The target is the sulfurtransferase-like selenium metabolism protein YedF from Chloroflexota.

Target sequence: MKNTAILLTRFGMGQTDNQELSTKLVQKYFSLLLEGGELPPVICFYTDGVKLVTNGSPILEQLKQMEARGVRLIVCSTCLDAMGLANQLQAGIVGGMPDIIEAQVRAEKVITL

Starting minibinder sequence: SLLELLKKIRERLRKEPPNEKMVEEFLEEVEKVVDEQPEEARRILEQIRDAIRGIVGSFRDEDADSPDAKRAHKRNIRLLKKQIKQLEKLLA

Backbone model:
Amino acid sequence: MKNTAILLTRFGMGQTDNQELSTKLVQKYFSLLLEGGELPPVICFYTDGVKLVTNGSPILEQLKQMEARGVRLIVCSTCLDAMGLANQLQAGIVGGMPDIIEAQVRAEKVITL
Amino acid sequence: SLLELLKKIRERLRKEPPNEKMVEEFLEEVEKVVDEQPEEARRILEQIRDAIRGIVGSFRDEDADSPDAKRAHKRNIRLLKKQIKQLEKLLA
């Protein structure tokens, strides 16, 4: 996944009413990425996606391992504030929309889960 | 050298709380060297740059005195210090 930006905009993977399925898929996706060893250089979190870097996230341990290995985790400050989650952040850097735009513009591929 | 820059940043952060001018200077120095680093060091230095940018953003926030803004500010400073230590260890 070199030169790829992953955008996480949901508490899970894919648009579905089945939250349990959405949660299982996102867990499998990130577990397989770590197992495969070729990680994206950057992951951006906004809207409901910021929940994935807060307390109780199903992929928090995977994200912490990715951050320790040099993956940039950019978390939307406006979204954290609007959702009342600013004090629950457990991984990543609190950044702004300019940081998210730069990550998208610099990437060769942008993937929204 | 990158190690000298990291030691300078760490030392200044230990002596006094960061202010906007201090962290803008850190950002300027990091930007000068980030593209010159081998991939492994560059990845962590880019994370350091993200943390510094977040701290600069906190100083420029309209609600900088709010409890949430202060928490985000402190968190970004803690991450910056952690990431500096991580990179120093890699370079040793």

All structures and binding effects described here come from computation rather than measurement.

The first mutant carries Asn76Asp, in helix 4 of the binder. With this mutation, the binder is predicted to grip the target far more loosely than the starting design, which remains the running best. Asn76 hydrogen bonds to the backbone of target Val94, whereas the mutant cannot be placed reliably on the target. Aspartate is similar in size, but it lacks the amide's hydrogen bond donor and brings a charge that is probably costly to bury.

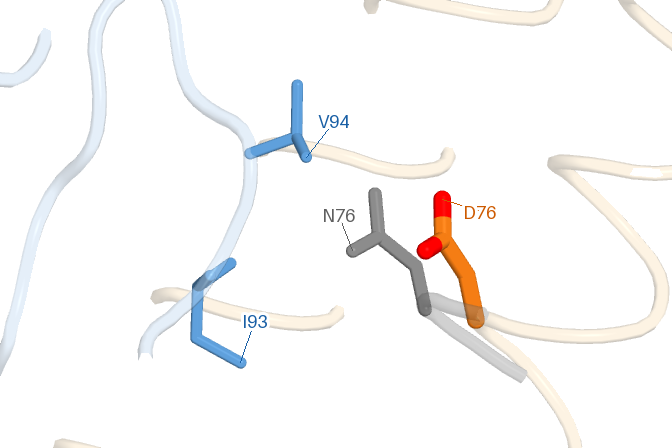
Asn76Asp laid onto the starting design's pose, with the old side chain in gray, the new one in orange and target Ile93 and Val94 in blue. In every panel, a dashed line is a polar contact in that particular model; a bond that most other predictions lack is treated as absent in the text.

Relative to the running best, Arg75His in helix 4 is predicted to favor complex formation strongly, and it is carried forward. Arginine and histidine both rest against target Leu89 and hydrogen bond to the backbone of target Gly92. The difference appears next door, where binder Asn76 now also packs against target Val94. The compact ring may let the helix settle closer while giving up less flexibility on binding.

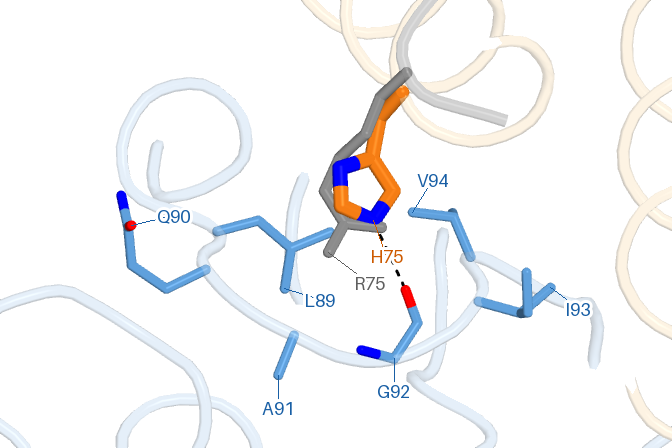
Arg75His beside the target stretch from Leu89 to Val94.

Arg71Ala, a turn earlier in helix 4, leaves the binder's predicted hold on the target tighter, and it joins the running best. Arg71 touches target Asn87, while alanine touches both Asn87 and its neighbor Ala86. Binder Asp68 also gains contact with target Gly84 and a hydrogen bond to the backbone of target Ala86. Trimming a long side chain plausibly allows this end of the helix a closer approach.

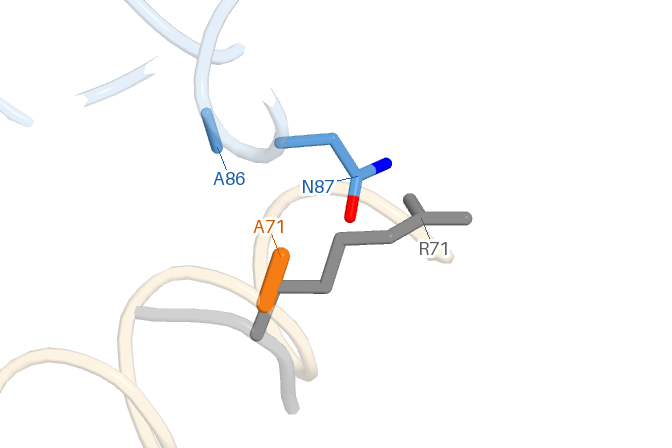
Arg71Ala with target Ala86 and Asn87.

Next comes Gln83Lys, farther along helix 4. This mutant is computed to bind more strongly and becomes the running best. Gln83 only grazes target Glu67 and Ile93, but lysine hydrogen bonds to the backbone of that glutamate. Its longer reach probably turns a marginal contact into a useful one. Although the charges are complementary, the modelled link is to the backbone and is not a salt bridge.

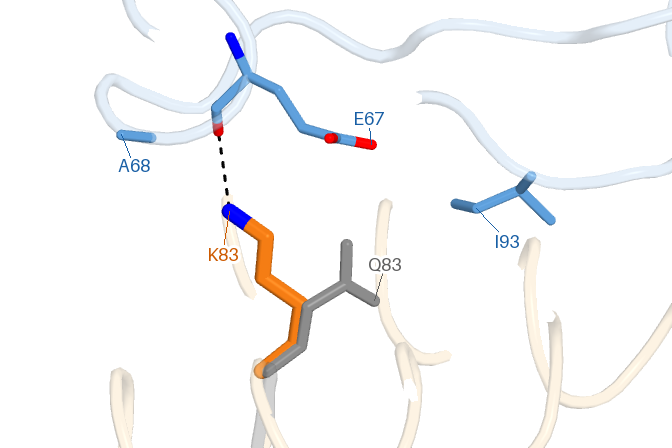
Gln83Lys with target Glu67, Ala68 and Ile93.

Under Ala69Asn and Asn76Tyr together, both in helix 4, the interface is expected to become far weaker, and neither is kept. Binder Ala69 has no consistent target contact, while Asn76 both packs against target Val94 and bonds to its backbone. No dependable bound arrangement emerges for the mutant. The mutations are not separated, but the earlier aspartate result makes loss of the small amide at position 76 the likelier cause.

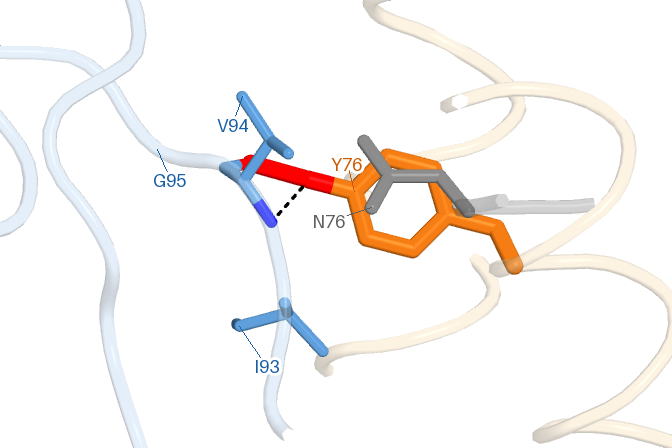
Asn76Tyr with target Ile93, Val94 and Gly95.

Once Asp61Gly is made in a binder loop, the modelled grip is about as tight as before, and the running best stays as it is. Neither aspartate nor glycine makes a lasting contact with the target. Removing a charge and adding flexibility apparently matter little at a position outside the contact surface.

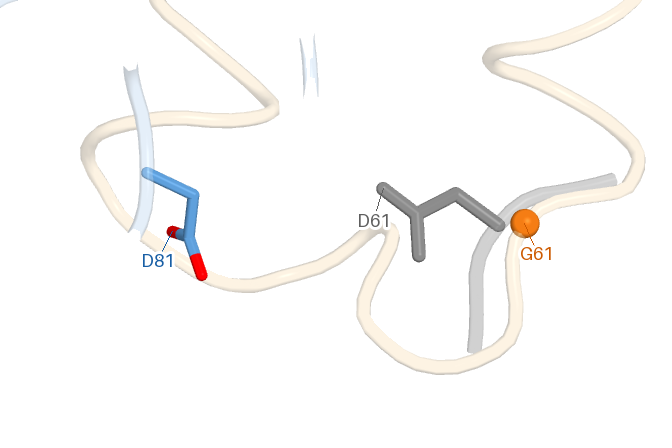
Asp61Gly shown with target Asp81.

In the predictions, Asp68Ala in helix 4 seems to leave complex formation unaffected, so it is not adopted. Asp68 touches target Asp81, Gly84 and Ala86 and bonds to the backbone of the last, but it also puts its negative charge near that of Asp81. Alanine keeps only the contact with target Asp81. Relief from repulsion may roughly cancel the lost interactions, so an unchanged outcome can conceal a trade.

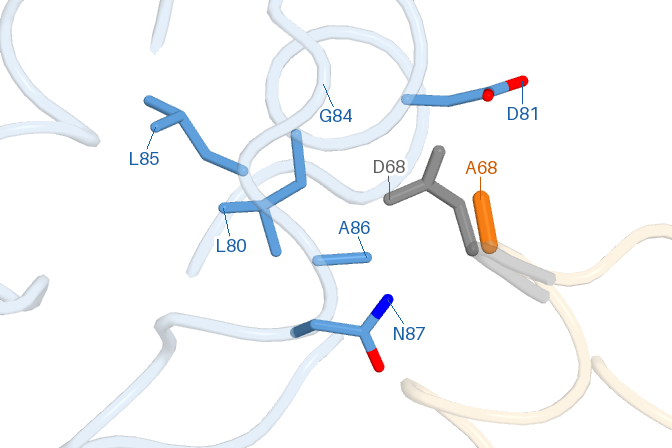
Asp68Ala with target Leu80, Asp81 and Gly84 through Asn87.

Arg49Leu and Asp50Ala, made together in helix 3, leave the predicted hold looser and are set aside. Leucine removes a positive charge near target Arg106 but finds no steady contact of its own. Alanine still touches target Ile93, yet loses the salt bridge from Asp50 to target Arg72. Binder Arg53 also loses its salt bridge to target Glu102. The lost charge pairs probably outweigh any repulsion relieved, though neither mutation can be blamed alone.

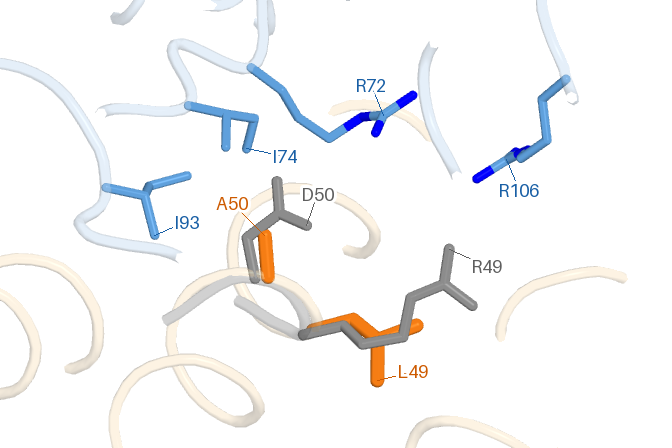
Arg49Leu and Asp50Ala with target Arg72, Ile74, Ile93 and Arg106.

The next mutant carries Ala51Val in helix 3. It is predicted to bind more weakly than the running best, so alanine stays. Both side chains lie against target Ile93, and the contacts offer no clear explanation. The space may suit only a methyl group, and valine, which branches close to the backbone, is also generally less favorable in a helix.

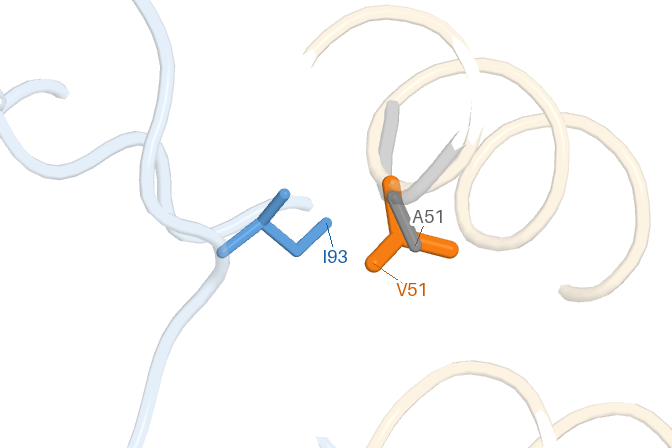
Ala51Val with target Ile93.

With Glu46Gln in helix 3, the computed interface becomes neither stronger nor weaker, and the running best keeps glutamate. Glu46 only brushes target Arg72, while glutamine packs against it. The fuller contact may be offset by losing a negative charge beside an arginine, or this position may simply contribute little.

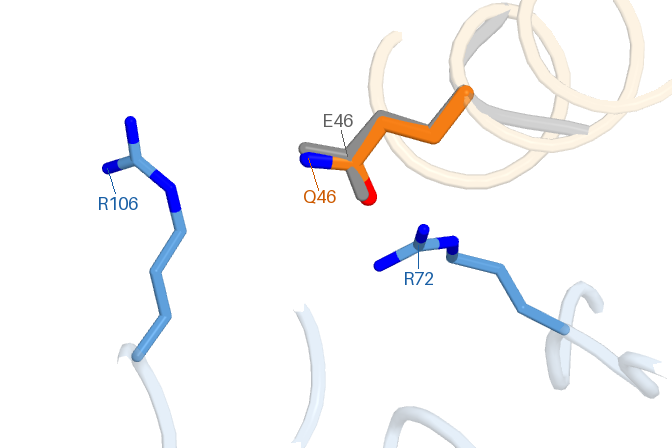
Glu46Gln with target Arg72 and Arg106.

Once Asp50His is made in helix 3, the binder is expected to grip far more loosely, and the mutation is dropped. Histidine keeps the contact with target Ile93 and adds target Ile74 and Asp99, but gives up the salt bridge to target Arg72. The earlier mutant with alanine here loses that bridge too. Together they suggest that a negative charge at this position is worth more than extra contact surface.

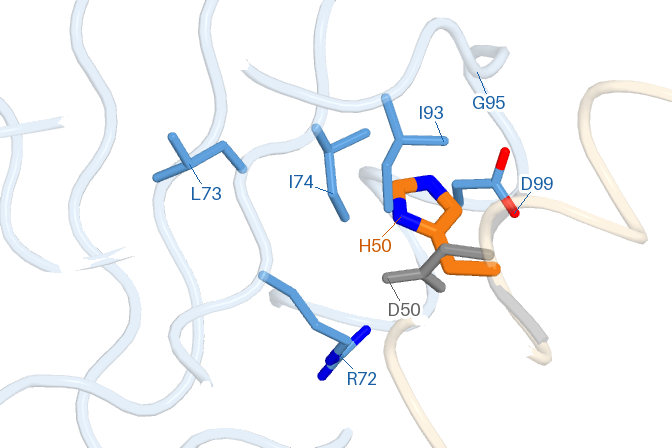
Asp50His with target Arg72, Ile74, Ile93 and Asp99.

Compared with the running best, Gln47Asp in helix 3 is predicted to disfavor complex formation severely, and it is not retained. Gln47 hydrogen bonds to the backbones of target Glu67 and Val71 while lying against target Gly70 and Arg72. With aspartate, the binder's placement becomes uncertain. The shorter, charged side chain probably cannot span the same distance, and it has no amide hydrogens to offer backbone carbonyls.

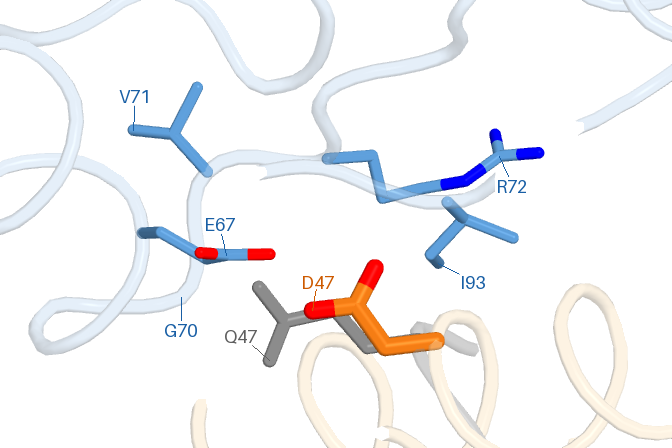
Gln47Asp with target Glu67, Gly70, Val71 and Arg72.

Arg43Lys, also in helix 3, leaves the modelled hold about as it was, and the running best is unchanged. Either side chain rests against target Gly70. Both are long and positively charged, so this contact seems to have no particular need for arginine. Binder Asp68 gains a hydrogen bond to the backbone of target Leu85, without evident benefit.

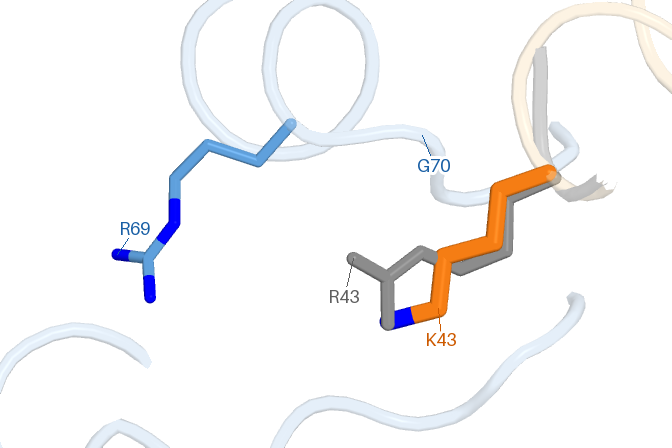
Arg43Lys with target Arg69 and Gly70.

Asp68Asn and Leu79Met are evaluated together in helix 4. This mutant is predicted to bind more strongly, and both mutations enter the running best. Asn68 hydrogen bonds to the backbones of target Leu80 and Leu85 as well as Ala86, and brings no negative charge toward target Asp81, although binder Asp63 now lies near that residue. Met79 keeps leucine's contact with target Ile93 but loses the one with target Glu67. Keeping polar contacts while shedding charge at position 68 is an appealing explanation, but the gain can be assigned only to the pair.

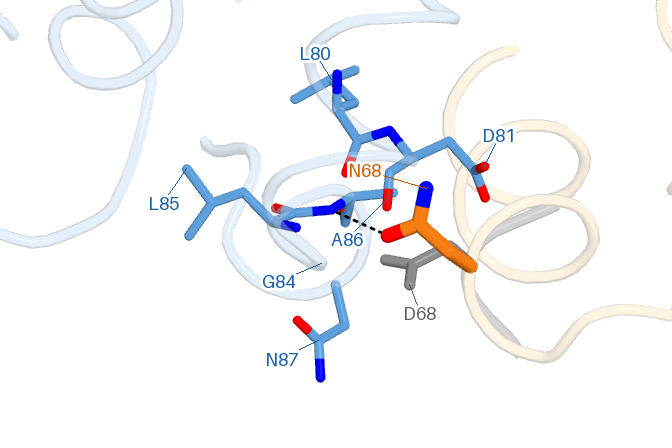
Asp68Asn with target Leu80, Asp81 and Gly84 through Asn87.

Under Ile44Gln in helix 3, the predicted interface becomes weaker, so isoleucine stays. Ile44 only skims target Ala68 and Gly70, and glutamine skims just the former. Elsewhere, binder Lys83 trades its hydrogen bond to the backbone of target Glu67 for a salt bridge with that residue and contact with target Ile93. These changes do not clearly explain the loss; isoleucine may help position the binder's own helices.

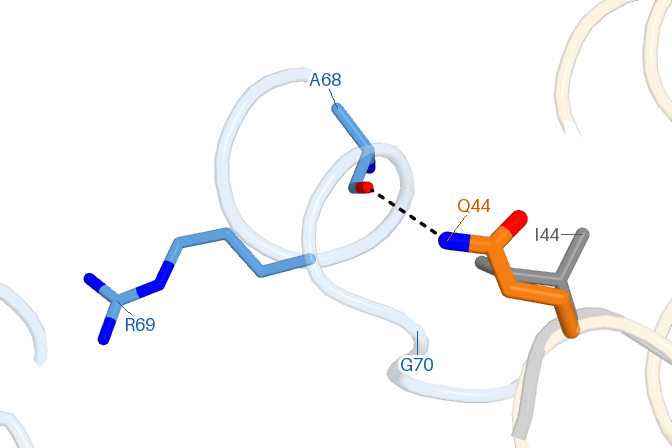
Ile44Gln with target Ala68, Arg69 and Gly70.

With Gln47Glu in helix 3, the binder is computed to grip more loosely than the running best, which keeps glutamine. Glutamate still lies against target Gly70 and Arg72, but it loses the hydrogen bonds to the backbones of target Glu67 and Val71 and sets a like charge near Glu67. Preserving the length may explain why it is less damaging than aspartate, while both results point to a need for the neutral amide.

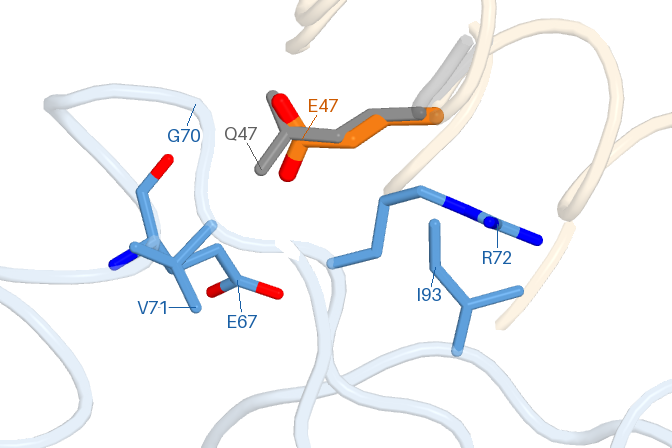
Gln47Glu with target Glu67, Gly70, Val71 and Arg72.

Ala51Leu in helix 3, combined with Ser66Ala in a binder loop, is predicted to disfavor complex formation, and neither is carried forward. Leucine still touches target Ile93, but binder Met79 no longer does. Position 66 loses a faint contact with target Asp81, and binder His75 gains a contact with target Ala91. Crowding around target Ile93 would fit both this result and the one for valine, though a contribution from Ser66Ala cannot be excluded.

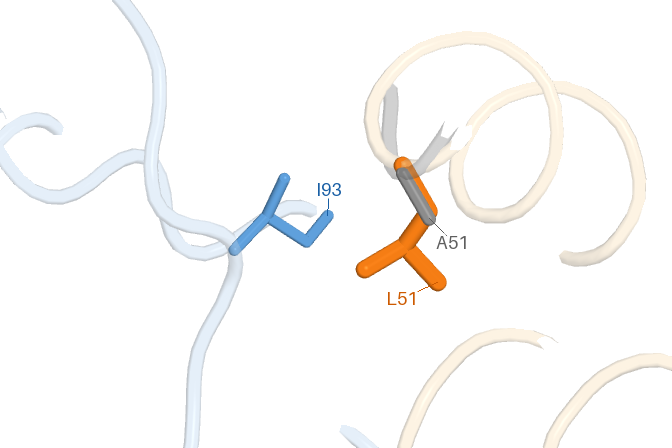
Ala51Leu with target Ile93.

The best design overall carries Asp68Asn, Arg71Ala, Arg75His, Leu79Met and Gln83Lys. It is predicted to bind far more strongly than the starting design, and its interface is modelled with confidence.

Final sequence: SLLELLKKIRERLRKEPPNEKMVEEFLEEVEKVVDEQPEEARRILEQIRDAIRGIVGSFRDEDADSPNAKAAHKHNIRMLKKKIKQLEKLLA

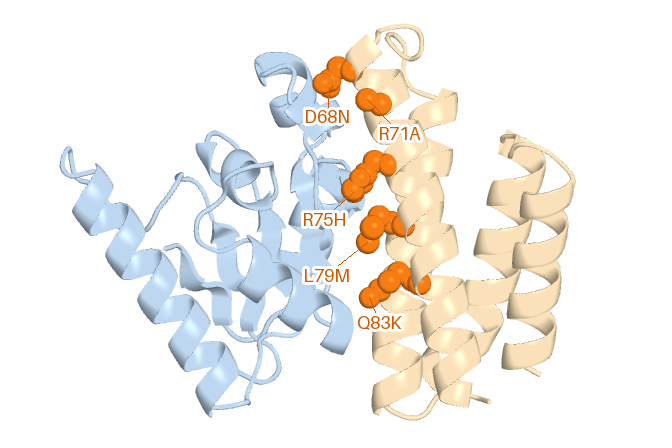
The whole final complex, with the target in pale blue, the binder in pale orange and the side chains that differ from the start as orange spheres.

Against this target, the predictions favor a binder whose helices 3 and 4 offer hydrogen bonds to exposed target backbone. Neutral amides appear central: binder Gln47 for target Glu67 and Val71, and binder Asn76 for target Val94. Histidine is preferred over arginine at binder position 75, beside target Leu89 and Gly92, and lysine over glutamine at 83, reaching the backbone of target Glu67. The best-supported charge pair joins binder Asp50 to target Arg72.

The predictions also favor small side chains where the surfaces meet, with binder Ala51 against target Ile93 and binder Ala71 against target Ala86 and Asn87. Binder Asn68 and Met79 are favored as a pair, one bonding to target backbone and the other resting on target Ile93. Binder positions 43, 46 and 61 tolerate the substitutions tried. The binder changes that the predictions discourage are acids at 47 or 76, loss of the acid at 50, glutamine in place of the hydrophobic Ile44, and extra bulk at 51 or, probably, at 76.